Interviewer: The target is a BLUF domain protein from Desulfobacterales, with this sequence: MSLVRLIYASQLTEACDLKALRQILKVARERNKDLAVTGVLCYDPQYFLQWLEGPMDHVNSLYVDIVKDPRHANATILDYRQVSARSFESWSMAYVAMNEVDAAVLFKYSATRQFNPFEMSADSVVGFITDLAREKDAFFNQSETDIA

The starting minibinder is: MKETKYSKELEELVEELLKKIGKIEPKKLRKLYDFLYKKLAELSSPSDGYIILEPKDLESMGISAKMYIYFIIDQAKSEEQLKEVVEGVKEILK

Modelled complex:
Amino acid sequence: MSLVRLIYASQLTEACDLKALRQILKVARERNKDLAVTGVLCYDPQYFLQWLEGPMDHVNSLYVDIVKDPRHANATILDYRQVSARSFESWSMAYVAMNEVDAAVLFKYSATRQFNPFEMSADSVVGFITDLAREKDAFFNQSETDIA
Amino acid sequence: MKETKYSKELEELVEELLKKIGKIEPKKLRKLYDFLYKKLAELSSPSDGYIILEPKDLESMGISAKMYIYFIIDQAKSEEQLKEVVEGVKEILK
């Protein structure tokens, strides 16, 4: 089965508080491992932005389930394509909170400094998530004791 | 990890943080954030990935601290690991 990338944005409902976010991430990581899916979940109080990579049939099946989840609404595919390689092969689902993202990083890819993935092009979203994953502090911004 | 004594205690600490975040001294909140960040890094599976950036303000630091407690509960493999976190959080907030 071909390797695909699917990026979607959605609007969080009142059902998605921090406790729900914890559960979403826990379930996603367990399921993604079983399905050979990798990716990144960007969390904002108003929006999800998620990057999924994996076998086409697994990614398609996951997206159908994602659309049905009442903790968000208006799920919209921003990018869906076959790819030659994974971008995030090490992560079943990496987590980043938009409250930690420097406005300068966002402004590079967006018309405003306010995060709204529905106002970003597919190319801008790809560049944005890629830059977040590449920042020196993004993976293990740890003290020397954590590394030792 | 299934629900245990210390996981329940950590969830209660999250609720206390929700009520107190604006009242915690900035230095104490920084110590709490740094402690939780270190514990999460020690406990996390490489495949569960966390893109951790520097919080831009105190509110962001508080939100991250709460989420790190939730992630620690889900990443810990023993009651002893959770107990250590409970004790550390209580000492910092004392």
């Amino acid at each position: 089965m071909s390797l695909v990338r699917l990026i979607y944005a959605s609007q969080l409902t009142e059902a998605c508080d921090l406790k729900a976010l914890r559960q979403i991430l826990k379930v996603a990581r367990e399921r993604n491992k079983d399905l050979a899916v990798t990716g990144v979940l960007c969390y904002d109080p108003q929006y999800f932005l998620q990057w999924l990579e994996g076998p086409m049939d697994h990614v398609n099946s996951l997206y159908v389930d994602i659309v049905k989840d009442p903790r968000h609404a208006n799920a919209t595919i921003l990018d869906y394509r076959q790819v030659s390689a994974r971008s995030f092969e090490s992560w079943s689902m990496a987590y980043v909170a938009m409250n930690e993202v420097d406005a300068a990083v966002l402004f590079k890819y967006s018309a405003t400094r306010q995060f709204n993935p529905f106002e970003m092009s597919a190319d801008s979203v790809v560049g944005f998530i890629t830059d977040l994953a590449r920042e020196k502090d993004a993976f293990f911004n740890q003290s020397e004791t954590d590394i030792a | 990890m299934k629900e245990t004594k210390y996981s329940k205690e950590l969830e209660e600490l999250v609720e206390e943080l929700l009520k107190k975040i604006g009242k915690i001294e900035p230095k104490k909140l920084r110590k709490l954030y740094d402690f939780l960040y270190k514990k999460l890094a020690e406990l996390s599976s490489p495949s569960d990935g966390y893109i951790i950036l520097e919080p831009k303000d105190l509110e962001s630091m508080g939100i991250s601290a709460k989420m790190y407690i939730y992630f620690i509960i889900d990443q810990a493999k023993s009651e002893e690991q959770l107990k250590e976190v409970v004790e550390g959080v209580k000492e910092i907030l004392k």

Designer: All the structures and binding outcomes here are computed; none is measured.

Interviewer: What does the replacement D74->W do to the binder?

Designer: It ranks far lower than the start. On binder helix 3, D74 forms a salt bridge with target R22. Tryptophan removes that charge and adds bulk, a likely problem, though the variant cannot be placed reliably on the target.

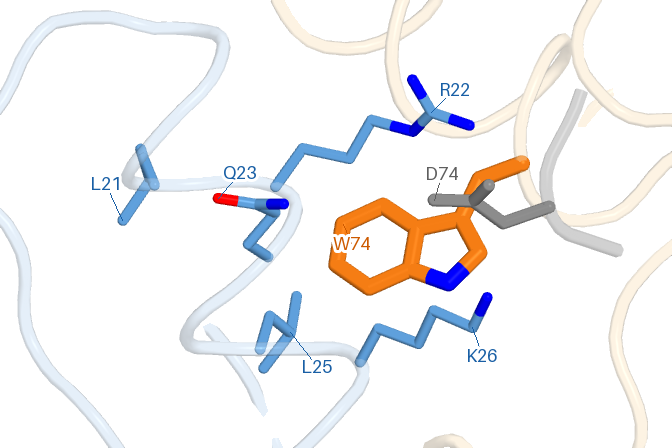
D74->W near target R22, L25 and K26, with the old side chain gray, the new one orange and target residues blue. The close-ups each come from a single predicted structure, whose polar contacts are dashed; some don't hold up in repeat predictions, and the text doesn't count them.

Interviewer: And F71->Y, on the same helix?

Designer: Predicted affinity decreases sharply. Binder F71 rests against target L25 and Y95, a largely nonpolar patch that may not welcome a hydroxyl. No dependable binding arrangement emerges to check this.

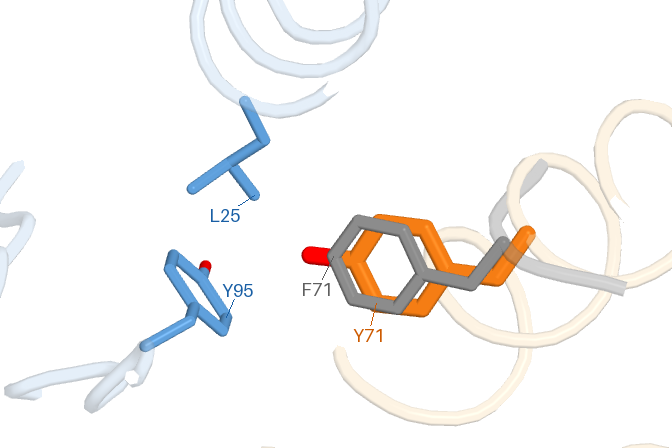
F71->Y beside target L25 and Y95.

Interviewer: What about Y50->H + I73->F?

Designer: The pair is far inferior by the score. Binder loop residue Y50 lies against target R29 and Y95 and hydrogen-bonds to R29; histidine meets target F140 instead. On helix 3, F73 gains packing with target R22, but the salt bridges from binder E11 to R22 and binder D48 to target R29 disappear. Those losses may matter, though either replacement could be responsible.

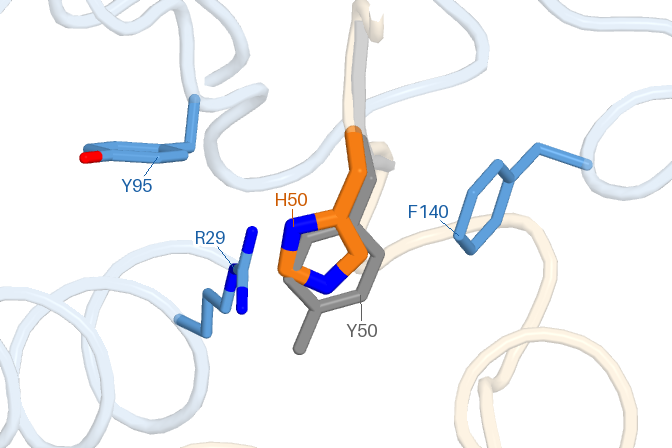
Y50->H with target R29, Y95 and F140.

Interviewer: How does I51->M + K56->F fare?

Designer: It ranks lower. Both sit in the binder's loop. M51 keeps isoleucine's backbone pairing with target Y95 and its nonpolar neighbors, and also reaches target V40. Position 56 trades target N99 for D102. A flexible methionine or an aromatic ring beside an acid could be costly, but I cannot separate them.

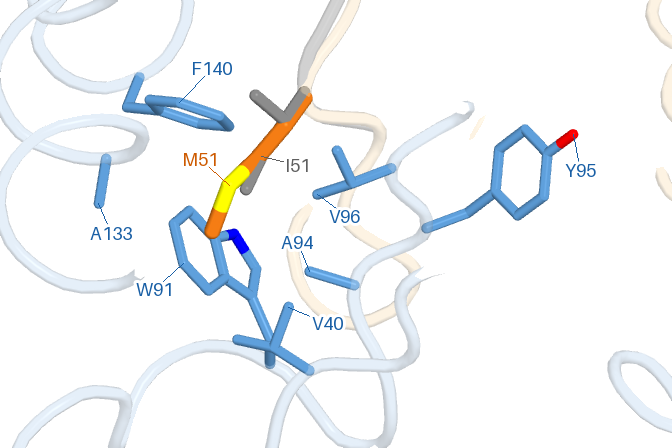
I51->M among target V40, W91, A94, Y95, V96 and A133.

Interviewer: What happens with K66->A?

Designer: It is predicted to improve binding and becomes the current lead. K66, on binder helix 3, leans on target L18. Alanine makes no lasting contact, but the binder's own L18 now meets that target leucine. Removing a long, charged side chain may let the nonpolar surfaces settle together.

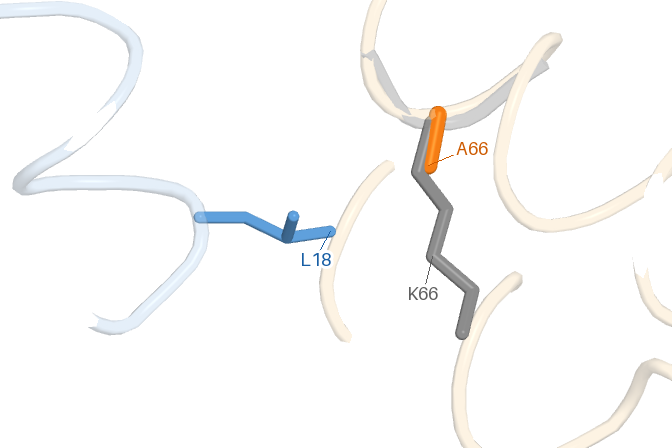
K66->A near target L18.

Interviewer: And adding S60->P + Y70->R?

Designer: That is expected to be a much weaker binder, with no reliable placement. On helix 3, binder S60 hydrogen-bonds to target N99, while Y70 covers target L18, K19 and R22. Proline loses the hydroxyl and may distort the helix; arginine brings positive charge to an already positive patch. Either could hurt.

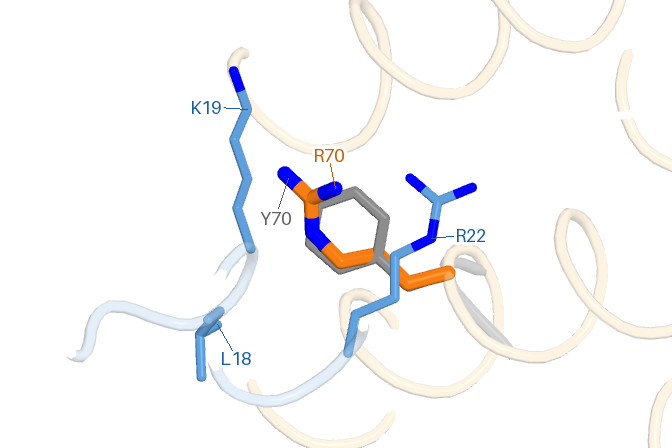
Y70->R, overlaid on the earlier design's pose, with target L18, K19 and R22.

Interviewer: What comes of I63->N + D74->E?

Designer: Predicted affinity decreases greatly. On helix 3, position 63 only grazes target L18 and N99, before and after. E74 keeps the salt bridge to target R22 and adds one to K26, while binder D48 loses its bridge to target K33. The contacts do not explain so large a fall.

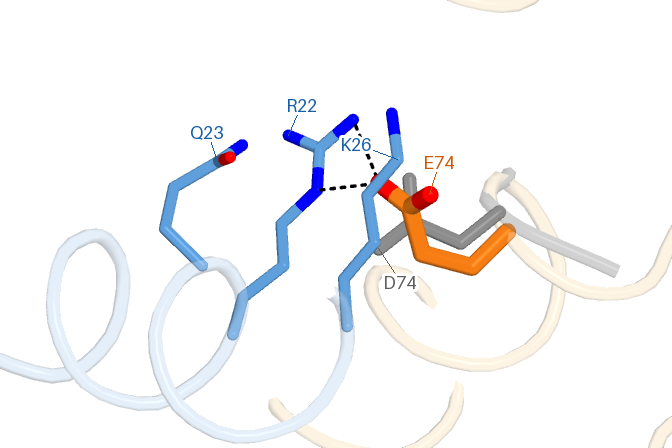
D74->E with target R22, Q23 and K26.

Interviewer: Back in the loop, what about G49->P + Y50->F?

Designer: This is inferior to the current lead by the score. P49 retains glycine's backbone bonds to target R29 and Y95 and adds packing on W91 and A94. F50 loses the hydrogen bond to R29 but gains target L25, and binder S47 lets go of target K33. Proline might strain the loop, though this round cannot assign blame.

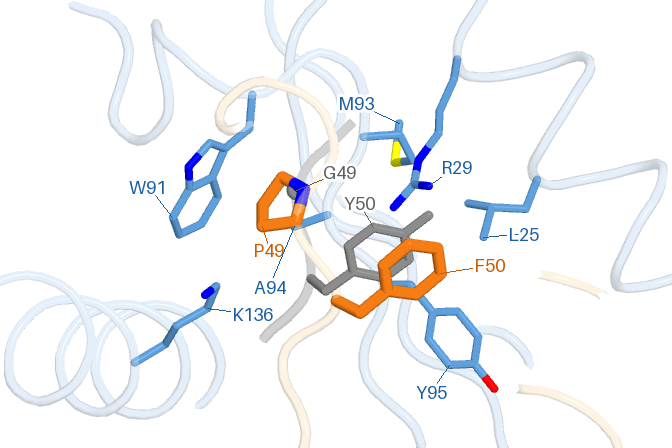
G49->P + Y50->F with target L25, R29, W91, A94 and Y95.

Interviewer: And E54->T + P55->S?

Designer: They are predicted to impair binding. Both loop positions originally just brush target E100. S55 gains a backbone hydrogen bond there, but binder S47 loses a bond to target S92, and binder D48 and G49 lose contacts with target R29. Perhaps the original pair helps hold the loop's shape.

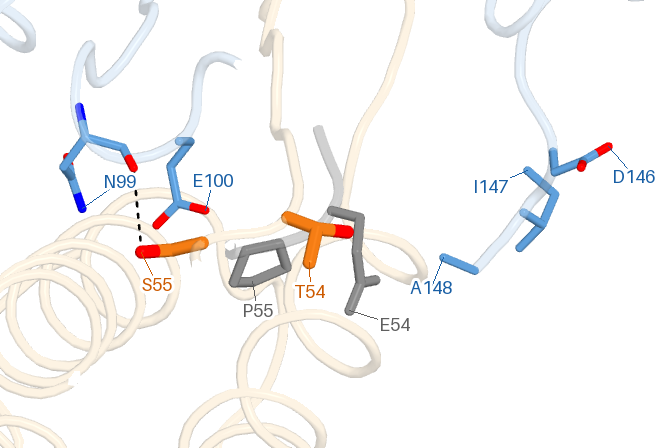
E54->T + P55->S near target N99 and E100.

Interviewer: How does F71->Y behave now that A66 is present?

Designer: Again it ranks far lower. This time the tyrosine can be placed, still against target L25 and Y95, while binder S47 loses its hydrogen bonds to target K33 and S92. I infer that keeping the ring contact does not make up for accommodating a hydroxyl.

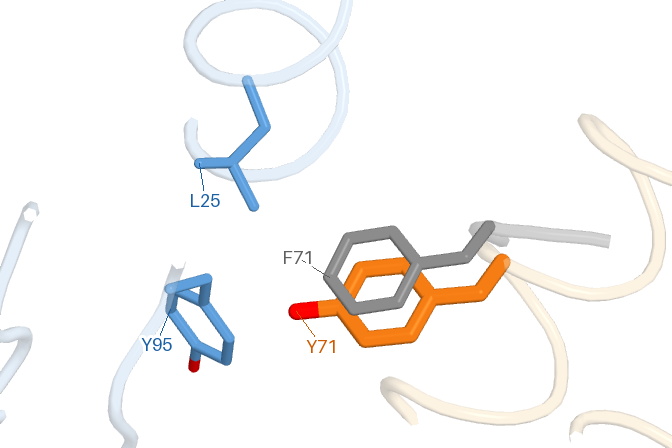
F71->Y with target L25 and Y95.

Interviewer: What does I63->L do?

Designer: Predicted affinity is essentially unchanged, so the current lead stays. Leucine, like isoleucine, only skims target L18 and N99, which fits a conservative swap at the edge. Binder L40, A41 and P46 gain contacts around target F139 and F140, with no evident benefit.

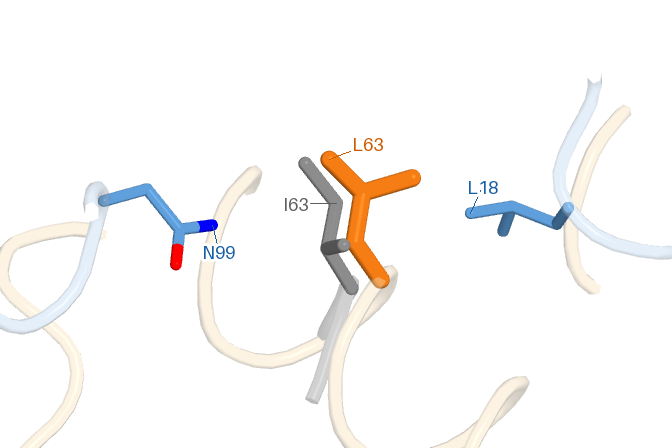
I63->L near target L18 and N99.

Interviewer: And E11->I, on binder helix 1?

Designer: A weaker binder is expected. Glutamate forms a salt bridge with target R22, whereas isoleucine hardly reaches it. With just one replacement here, the lost charge pairing is the likely cause.

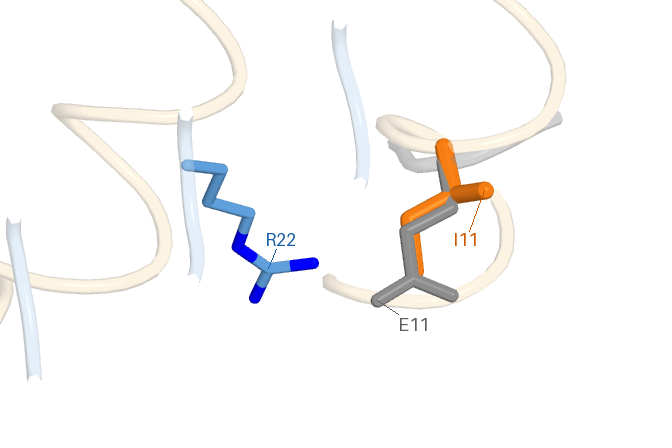
E11->I beside target R22.

Interviewer: What about F71->W + I73->L?

Designer: Together they are predicted to impair binding severely. W71 still meets target L25 and Y95, and L73 presses on target R22, which isoleucine scarcely touched. Binder I51 loses contact with target K136. Tryptophan may be too large for this spot, but its effect is not isolated.

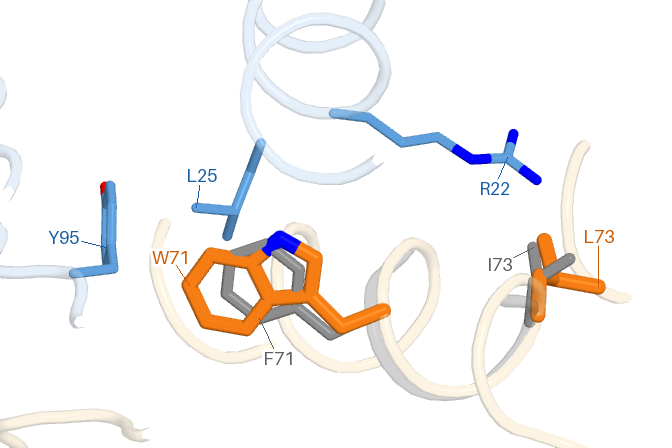
F71->W + I73->L with target R22, L25 and Y95.

Interviewer: And D48->I + F71->V?

Designer: The design ranks far lower and adopts a different pose. Binder D48 had held target R29 and K33, and F71 had covered L25 and Y95. Now I48 grazes target Y80 and R81, while V71 sits on I77 and Y80. Losing both the charge and the ring plausibly unseats the binder.

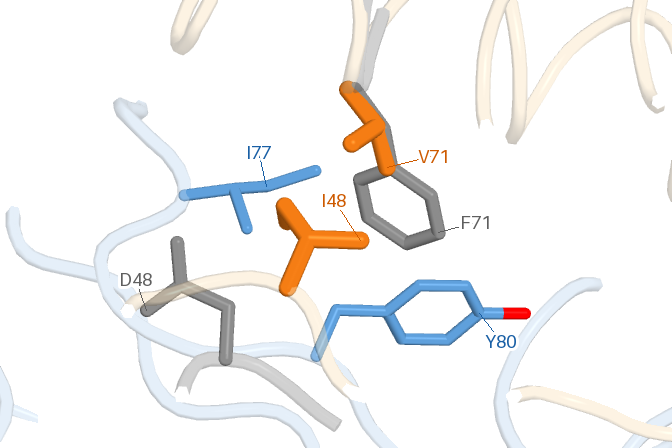
D48->I + F71->V near target I77 and Y80, with the old binder overlaid on the new pose.

Interviewer: What is the result of I51->T?

Designer: Predicted affinity decreases. Binder I51 nestles among target W91, V96, L132, A133 and K136. Threonine keeps V96 and the backbone pairing with Y95, and gains target F139 and a hydrogen bond to A97's backbone, but leaves the rest. A smaller, polar side chain probably fills this largely hydrophobic pocket poorly.

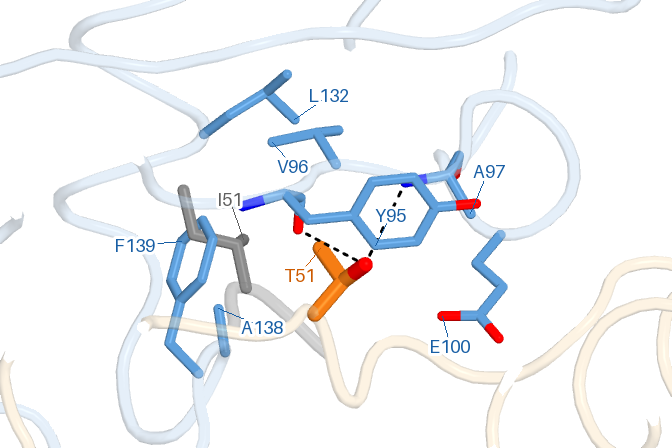
I51->T with target Y95, V96, A97, L132 and F139.

Interviewer: And Y37->R + Y50->F?

Designer: This pair is superior by the score and becomes the current lead. On binder helix 2, position 37 goes from brushing target F140 to brushing F139. F50 still packs against target R29, without tyrosine's hydrogen bond or its contact with Y95. Binder S47 loses its bonds to target K33 and S92, while binder P46 gains a backbone bond to target W91, and K56 engages target N99's backbone and V101. The loop may sit better this way. Since Y50->F also appears in a lower-ranked pair, neither replacement can take the credit alone.

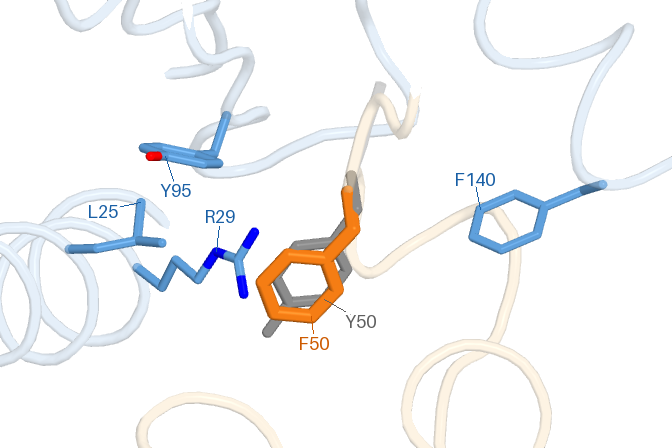
Y50->F with target L25, R29, Y95 and F140.

Interviewer: Which design is best overall?

Designer: The one carrying Y37->R + Y50->F + K66->A, which ranks far higher than the start and has a confidently predicted interface: MKETKYSKELEELVEELLKKIGKIEPKKLRKLYDFLRKKLAELSSPSDGFIILEPKDLESMGISAAMYIYFIIDQAKSEEQLKEVVEGVKEILK

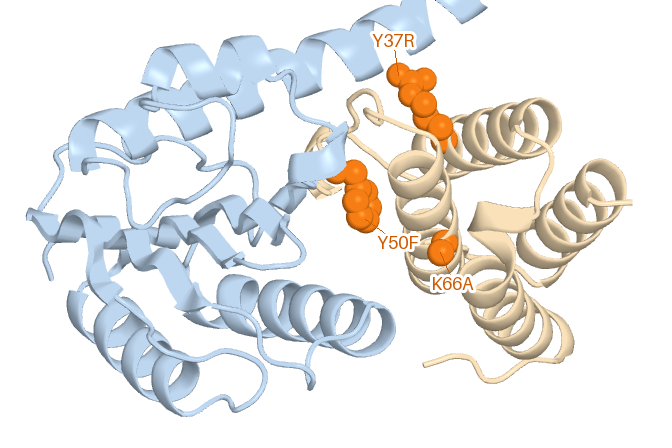
The final complex, with the target pale blue, the binder pale orange and side chains that differ from the start as orange spheres.

Interviewer: So what does this target want from a binder?

Designer: The predictions favor a loop and a helix working together. In the binder's loop, G49 and I51 pair with the backbone of target Y95, isoleucine fills the pocket by target W91, V96 and L132, and an aromatic ring at 50 rests on target R29.

On binder helix 3, they favor phenylalanine at 71 against target L25 and Y95, and small alanine over lysine at 66. The best design also keeps M67 and Y70 over target L18, and S60, S64 and Y68 hydrogen-bonding around target N99 and E100, although these are not tested singly. Acidic side chains at binder 11 and 74 suit target R22.

They disfavor swapping those acids for hydrophobic residues, adding a hydroxyl at 71, or putting a small polar residue at 51. Extra contacts alone are a poor guide, since several variants gain them and still rank lower.